User: The target is the hinge domain of structural maintenance of chromosomes protein 4 from Dictyostelium discoideum: SGIHGRLGDLGAIDQKYDVAISTAAFSQMDNIIVETTAAAEACVELLRKENLGRATFMILENLEYQRQNLGPVQTPNNTPRLFDLIKMKDEKKYATAFFTAVGHTLVADTLDEATKIA

The starting minibinder has 91 residues: MSPGERYSRWLASLSPEERRALARALESMPPGQVEAEPDSDDTFHLREVLSRTPDEVVFRARFFRLEDGRLRKIDEGLFRLRDGRFEPLDR

Modelled complex:
């Protein structure tokens, strides 16, 4: 049907990064991944039946421009990007959505922020 | 009815604070992301950023009404956000 599910359900990360990913991408993990804008519209019909409010969708067919950005980049002290640590259920399909959510987040930055908050 | 006219009227009804909040939300949306936001018990706005430059955001707004469990589109238009001002692009 073109509805894939919540971003947070389409990938996994090592438990030691749970606080970091929650701090960096809390709201984006609830984004709904769909193939087309028409699929997002169908999903809104279902959300209204459940009386749910605002929803954010990532439209996979419209995110292909991000594919040129997925490759490795130099980072300070070779710090890994949070994006690089995600094990996706289907990397070819979902990488652009995960990159949109966390493509510019470094692990050291999120761990420092999470430690401060905790 | 002219494309985008109903949405334009909605935009004009926003307070200055609401207008600034909407502008900030659109300026933070990457192209390919769609926000669905309830307007009333039976209406929704869907907004999709199509392009963004340092000077402007171009987005598509769709206005829907829920009737008998189905969404019916009641308006659609293209808009430009520049310097905090919204401007329809459809004719």
């Amino acid at each position: 049907s073109g509805i894939h599910g919540r971003l947070g359900d389409l990938g996994a990360i090592d438990q030691k990064y749970d606080v970091a990913i929650s701090t960096a991408a809390f709201s984006q993990m609830d984004n709904i991944i769909v193939e087309t804008t028409a699929a997002a519209e169908a999903c809104v019909e279902l959300l209204r039946k459940e009386n749910l409010g605002r929803a954010t969708f990532m439209i996979l067919e419209n995110l292909e421009y991000q594919r040129q950005n997925l490759g490795p980049v130099q980072t300070p002290n070779n710090t890994p990007r949070l994006f690089d640590l995600i094990k996706m259920k289907d990397e070819k399909k979902y990488a652009t959505a995960f990159f949109t959510a966390v493509g510019h987040t470094l692990v050291a930055d999120t761990l420092d922020e999470a430690t401060k908050i905790a | 009815m002219s494309p985008g006219e109903r949405y334009s009227r909605w935009l004009a009804s926003l307070s200055p604070e609401e207008r600034r909040a909407l502008a900030r939300a659109l300026e933070s949306m990457p192209p390919g992301q769609v926000e669905a936001e309830p307007d009333s018990d039976d209406t929704f706005h869907l907004r999709e950023v199509l392009s963004r430059t340092p000077d402007e955001v171009v987005f598509r707004a769709r206005f829907f009404r829920l009737e008998d469990g189905r969404l019916r589109k009641i308006d659609e238009g293209l808009f430009r956000l520049r310097d905090g001002r919204f401007e329809p692009l459809d004719r």

Where does it sit?

Expert: Its first strand pairs with the target strand from Ala55 to Ile59, while its other strands face the target helix bearing Glu41, Val44 and Arg48. The structures are modeled, and every binding effect is a prediction, not a measurement.

User: Binder Pro38, in the first strand, rests against target Gly53. Does P38Q enhance binding?

Expert: No, predicted binding is about the same. Gln38 forms a backbone hydrogen bond with target Gly53 and reaches Leu47 and Arg48. Other contacts with target Arg48 and Glu45 disappear, perhaps canceling the gain. The starting design remains the incumbent.

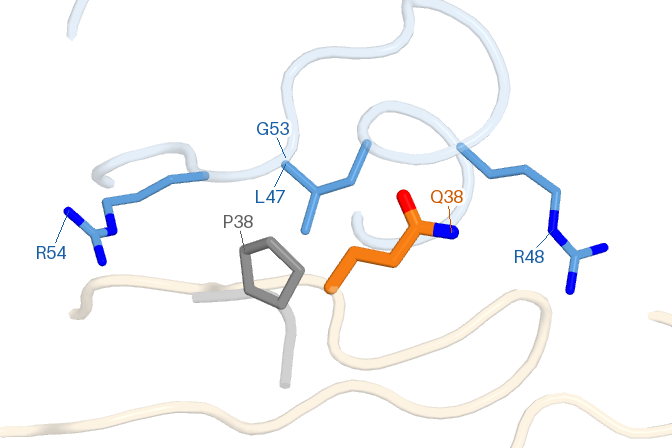
P38Q beside target Leu47, Arg48, Gly53 and Arg54, with the old side chain gray, the new one orange and target residues blue. These views use one predicted model apiece and draw its polar contacts as dashes; the text goes by what most predictions agree on, which may be fewer bonds.

User: Binder Asp41, in a loop, hydrogen-bonds through its backbone to target Arg48. Is D41W deleterious to binding?

Expert: No, it is predicted to be advantageous, and this candidate becomes the incumbent. Trp41 keeps the same bond, while binder Arg62 loses its salt bridge to target Glu41, so the contacts leave the gain unexplained.

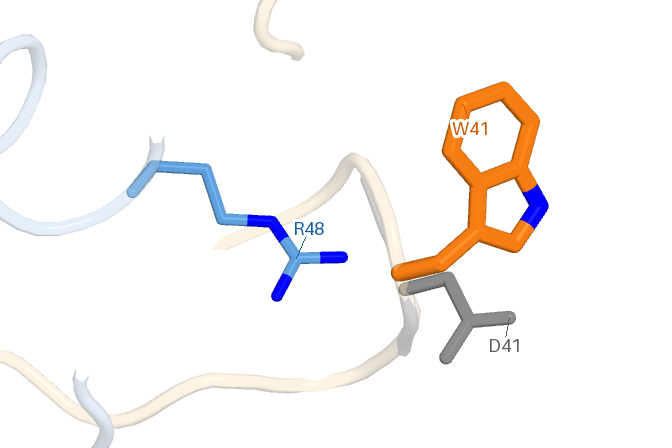
D41W beside target Arg48.

User: Binder Pro38 still lies against target Gly53. Up, down or flat: how does P38L affect binding?

Expert: Sharply down, in the prediction. No reliable binding arrangement emerges. Proline restricts the backbone, which may matter, although glutamine is tolerated in the starting design.

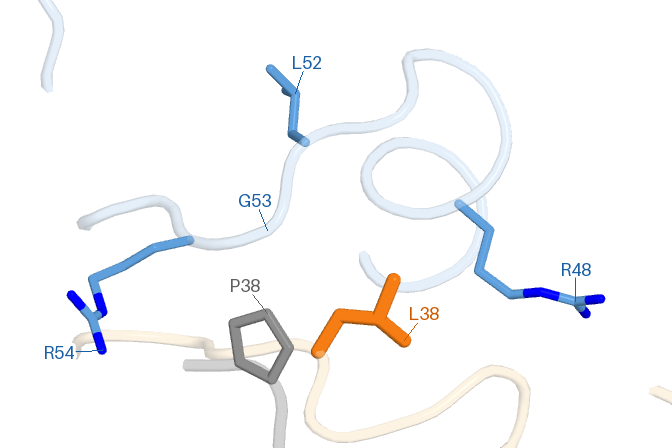
P38L with target Arg48, Leu52, Gly53 and Arg54.

User: Binder Phe44, in the second strand, touches target Val44 and Arg48. True or false: with F44W, the candidate no longer binds as well as the incumbent.

Expert: False; it is expected to bind better. Trp44 keeps both partners, binder Leu46 now meets target Glu41 and Val44, and binder Arg62 regains its salt bridge. The larger ring probably seats the sheet better against the helix. F44W joins D41W in the incumbent.

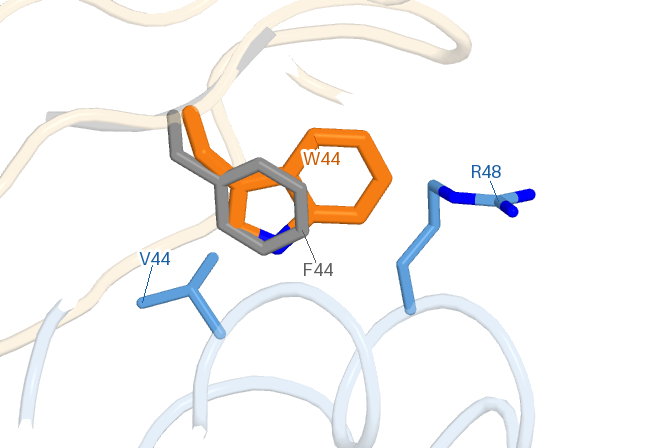
F44W with target Val44 and Arg48.

User: With that tryptophan in place, does P38L, at the contact with target Gly53, enhance binding?

Expert: No, it greatly reduces predicted binding. Leu38 makes a backbone hydrogen bond with target Gly53, and binder Trp44 gains neighbors, but binder Leu71 loses its bond to target Glu45. That hardly explains so large a drop.

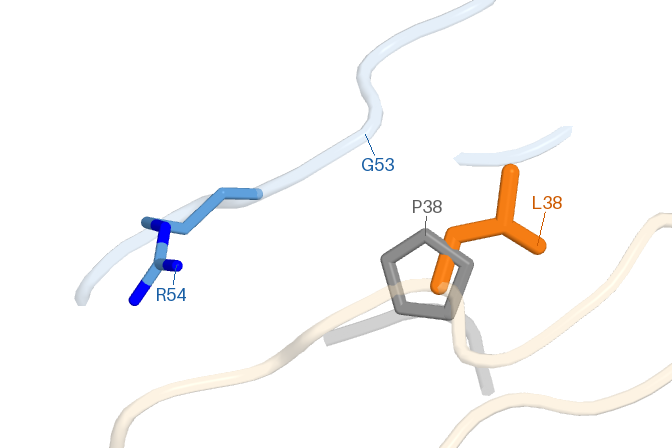
P38L near target Gly53 and Arg54.

User: Binder Leu71, in the fourth strand, leans on target Val44 and Arg48, and its backbone bonds to Glu45. Is L71N deleterious?

Expert: Yes, severely so in the model. Asn71 keeps that bond and adds one to the backbone of target Glu41, but leaves Val44 and Arg48. A polar amide seems a poor substitute for hydrophobic packing here.

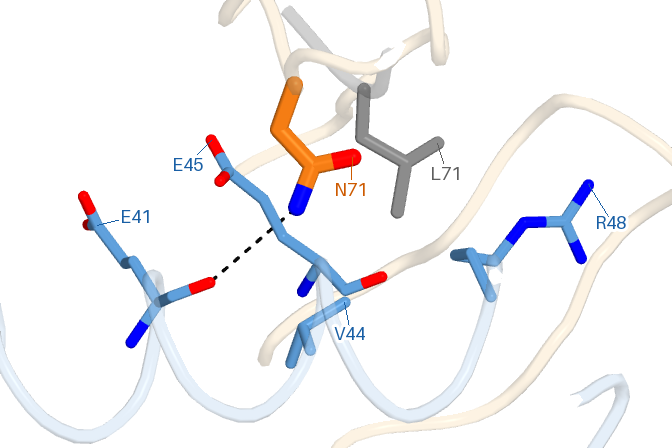
L71N with target Glu41, Val44, Glu45 and Arg48.

User: Binder Val34, in the first strand, pairs with the backbone of target Phe57 and touches Ile59. Is binding up, down or flat with V34W?

Expert: Predicted binding is far down, and the complex cannot be placed with confidence. Valine favors strands, and tryptophan is probably too bulky for this seam.

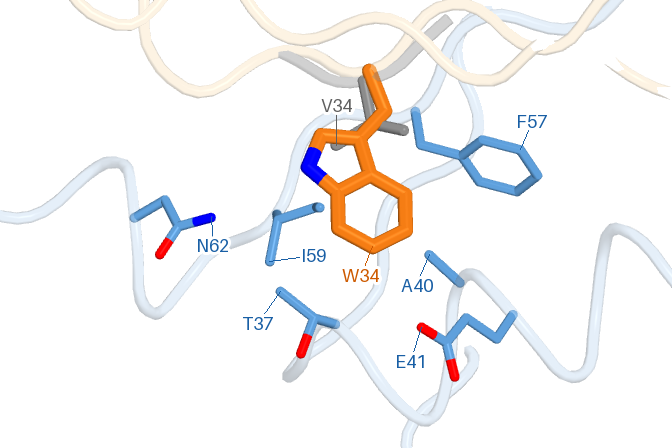
V34W amid target Thr37, Ala40, Glu41, Phe57, Ile59 and Asn62.

User: Binder Arg62, in the third strand, forms a salt bridge with target Glu41. True or false: with R62L, binding falls below the incumbent's.

Expert: False; computed binding improves. Leu62 still touches target Glu41, binder Trp44 extends to target Leu47 and Gly53, and binder Glu37 settles against target Arg54. A compact nonpolar side chain may let the sheet fit better. The incumbent now carries D41W/F44W/R62L.

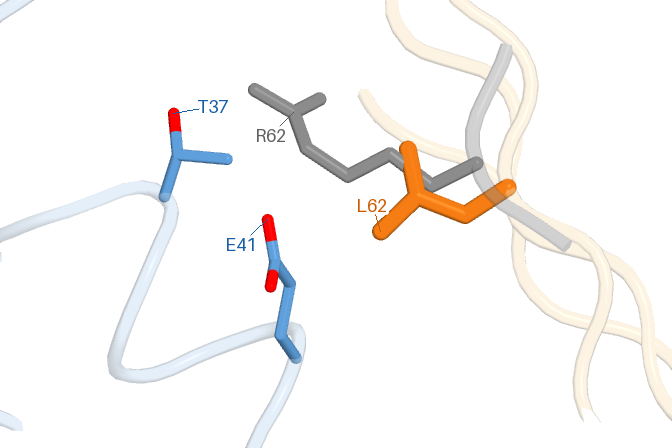
R62L beside target Thr37 and Glu41.

User: In this incumbent, binder Pro38 again meets target Gly53. Does P38L enhance binding here?

Expert: No, it reduces predicted binding. Leu38 bonds to the backbone of target Gly53, but binder Gly69 and Leu71 lose their hydrogen bonds to target Arg48 and Glu45. Leucine may shift the binder at the expense of its hold on the helix.

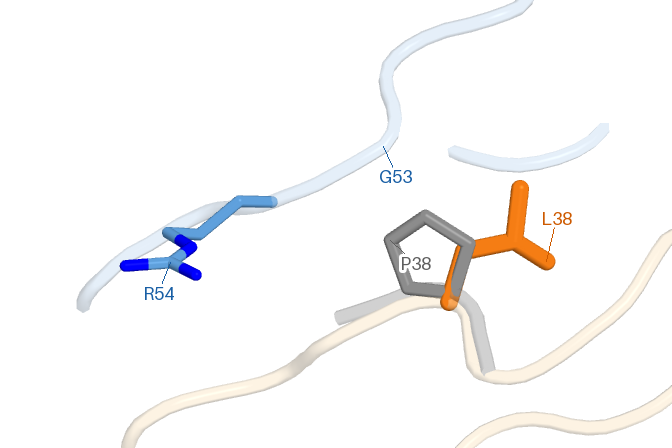
P38L alongside target Gly53 and Arg54.

User: Binder Asp68 sits in a loop without lasting target contact. Is D68A deleterious?

Expert: Yes, according to the prediction. Ala68 makes no steady contact either, and the salt bridge from binder Glu37 to target Arg54 is lost. Any effect is presumably indirect, perhaps through loop shape.

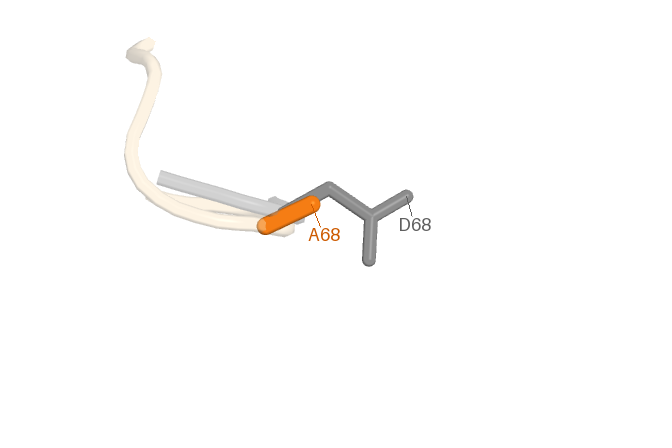
D68A, with no target residue close enough to draw.

User: Binder Leu66, in the third strand, lies against target Arg48. Up, down or flat for L66V?

Expert: Down, as modeled. Val66 still touches that arginine, but binder Lys73 loses its salt bridge to target Glu41. The shorter side chain may alter how the sheet rests on the helix.

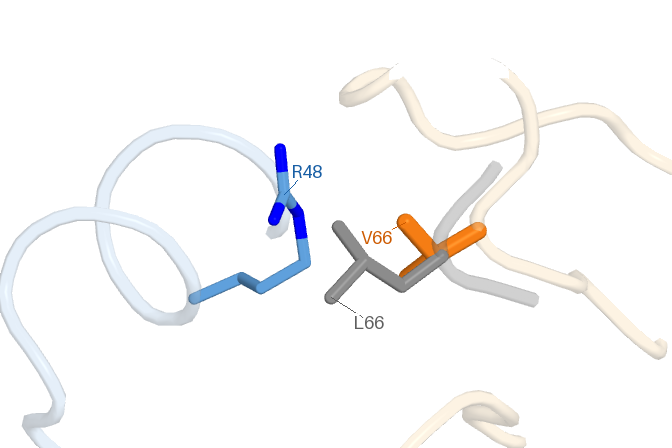
L66V beside target Arg48.

User: Binder Gly32, in the first strand, pairs with the backbone of target Ile59. True or false: G32Y binds less well than the incumbent.

Expert: True, it is predicted to bind far less well, with no dependable docked structure. There is probably too little room for a ring where glycine has only a hydrogen.

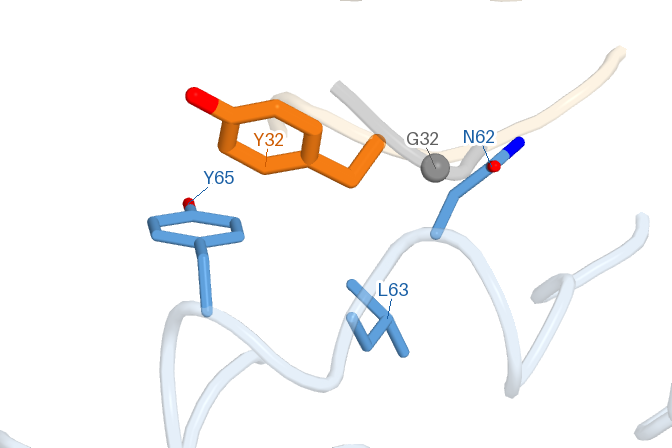
G32Y with target Asn62, Leu63 and Tyr65.

User: Back to binder Leu71, with its packing against target Val44 and Arg48 and its backbone bond to Glu45. Does L71P enhance binding?

Expert: No, computed binding falls steeply. Pro71 only grazes target Glu41 and Ala42, and binder Gly69 loses its bond to target Arg48. Like asparagine, proline gives up leucine's packing; lacking a backbone NH, it may also distort the strand.

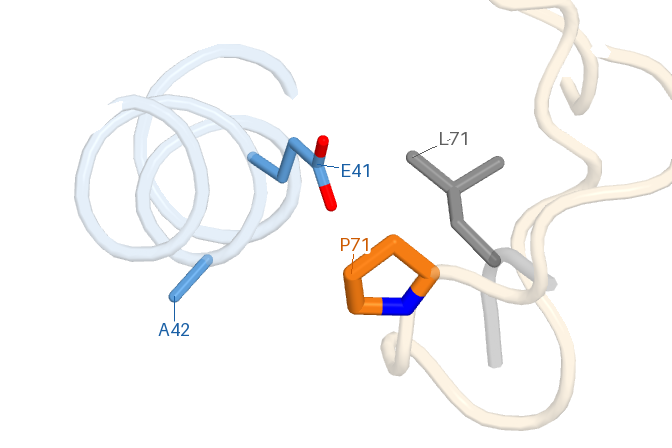
L71P near target Glu41 and Ala42, with the old binder laid onto the new pose.

User: Binder Glu48, in the second strand, hydrogen-bonds to target Thr37 and Asn62. Is E48Y deleterious?

Expert: Yes, the predicted loss is large, and the binder's placement becomes uncertain. Tyrosine probably cannot reproduce the way a carboxylate accepts hydrogen bonds from these polar partners.

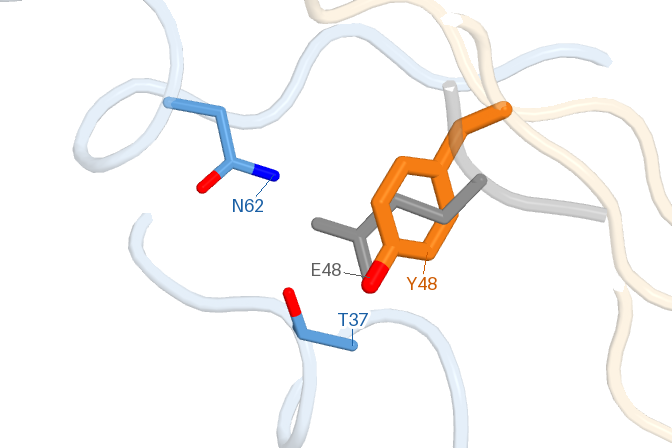
E48Y with target Thr37 and Asn62.

User: Binder Trp44 now touches target Val44, Leu47, Arg48 and Gly53. Does the reverse mutation, W44F, send binding up or down, or leave it flat?

Expert: Far down in the prediction, with no trustworthy pose. The broader ring seems important. Phenylalanine does allow docking in the starting design, so its cost apparently depends on the surrounding sequence.

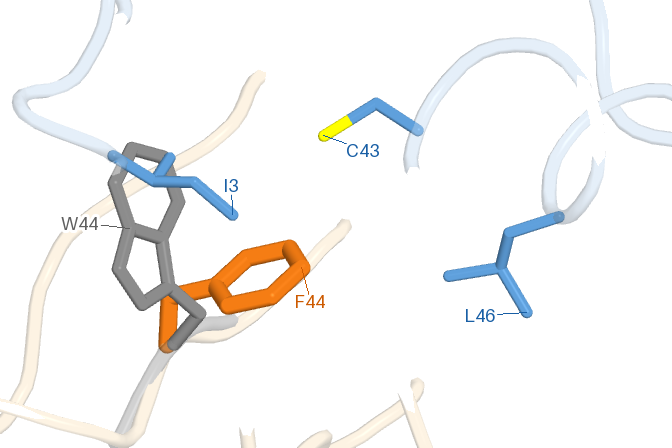
W44F near target Ile3, Cys43 and Leu46, with the old binder superimposed on the new pose.

User: Binder Ala36, in the first strand, pairs with the backbone of target Ala55. True or false: A36V no longer binds as well as the incumbent.

Expert: True, though the expected loss is slight. Val36 keeps the pairing and reaches target Val44, Leu47 and Phe57, but salt bridges to target Arg54 and Glu41 vanish. Their loss may just outweigh the added packing.

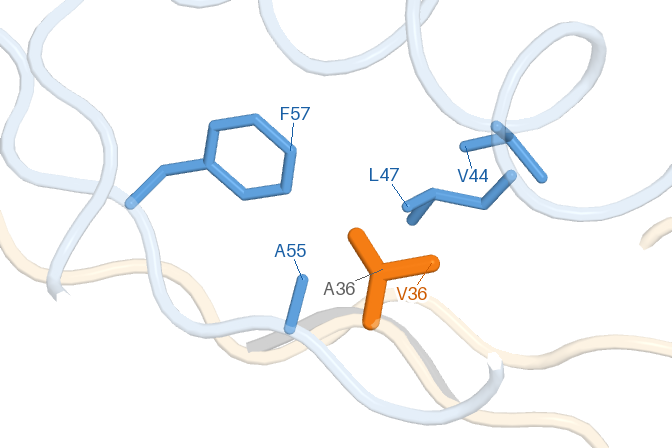
A36V among target Val44, Leu47, Ala55 and Phe57.

User: Next door, binder Glu35 rests on target Thr56. Does E35Y enhance binding?

Expert: No, it strongly reduces modeled binding. Tyr35 lies against target Arg54 and hydrogen-bonds to it, while binder Glu37 loses its salt bridge there and packing on target Thr56 and Phe57 falls away. Tyrosine may be competing for the arginine.

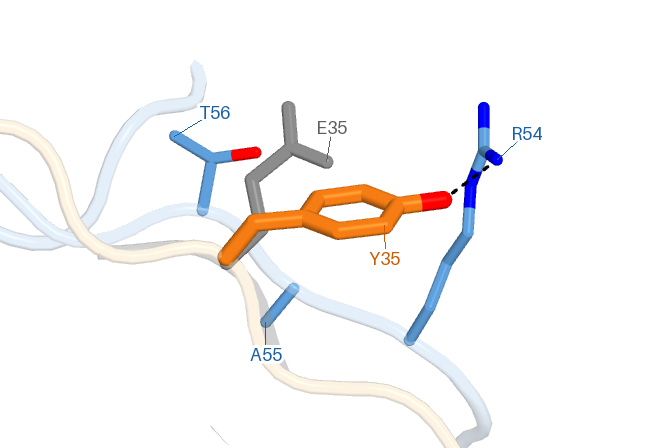
E35Y with target Arg54, Ala55 and Thr56.

User: Binder Pro31, in a loop, sits against target Tyr65 and bonds to it through the backbone. Is P31Y deleterious?

Expert: Yes, it is predicted to be. Tyr31 touches target Asn62 and Tyr65, but the hydrogen bond goes, and binder Pro30 leaves target Thr100. Proline's rigidity probably positions this entry to the strand.

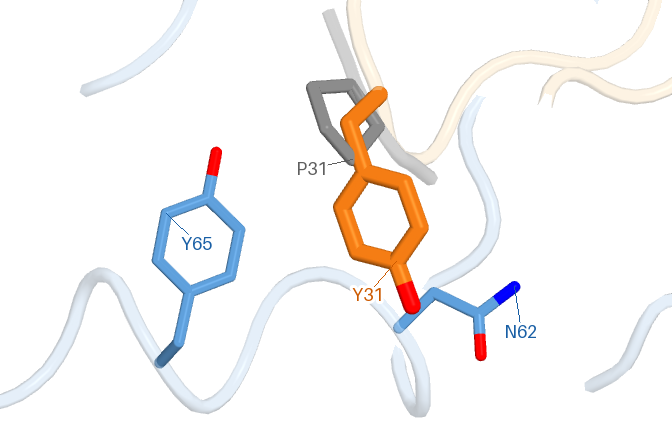
P31Y beside target Asn62 and Tyr65.

User: Binder Leu46, in the second strand, contacts target Glu41. Up, down or flat for L46V?

Expert: Computed binding is down by a wide margin, with no convincing complex. Valine may be too short to reach the helix, though there are no reliable contacts to confirm that.

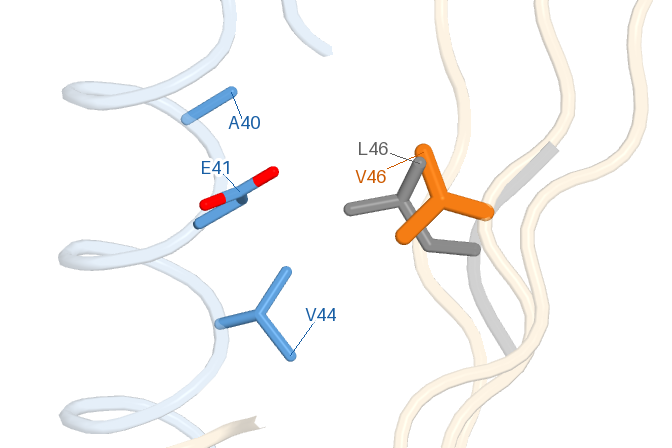
L46V with target Ala40, Glu41 and Val44.

User: Which candidate ranks best overall?

Expert: D41W/F44W/R62L, which has a confidently modeled interface and is predicted to bind far better than the start: MSPGERYSRWLASLSPEERRALARALESMPPGQVEAEPDSWDTWHLREVLSRTPDEVVFRALFFRLEDGRLRKIDEGLFRLRDGRFEPLDR

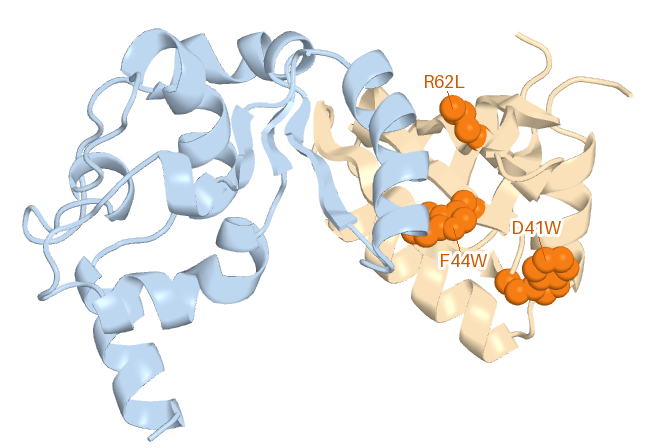
The whole final complex, with the target pale blue, the binder pale orange and the D41W/F44W/R62L side chains as orange spheres.

User: What does this target want from a binder?

Expert: The predictions favor an edge strand in which binder Gly32, Val34 and Ala36 pair with target Ile59, Phe57 and Ala55. Those side chains do best small, with binder Pro31 leading in. Binder position 38 suits proline, and tolerates glutamine in the starting design.

Against the helix, they favor a broad nonpolar face: binder Trp44 with leucines at 46, 62, 66 and 71. Binder Trp41 and Asp68 are also preferred, for unclear reasons. Polar contacts complete the modeled interface, with binder Glu48 bonding to target Thr37 and Asn62, binder Glu37 pairing with target Arg54, and binder Arg60 and Lys73 with target Glu41.

On the binder, the predictions argue against aromatic replacements at 31, 32, 34, 35 and 48, leucine at 38, smaller side chains at 44, 46 and 66, and asparagine or proline at 71. A new local contact often comes with losses elsewhere, so judge each mutation across the whole interface.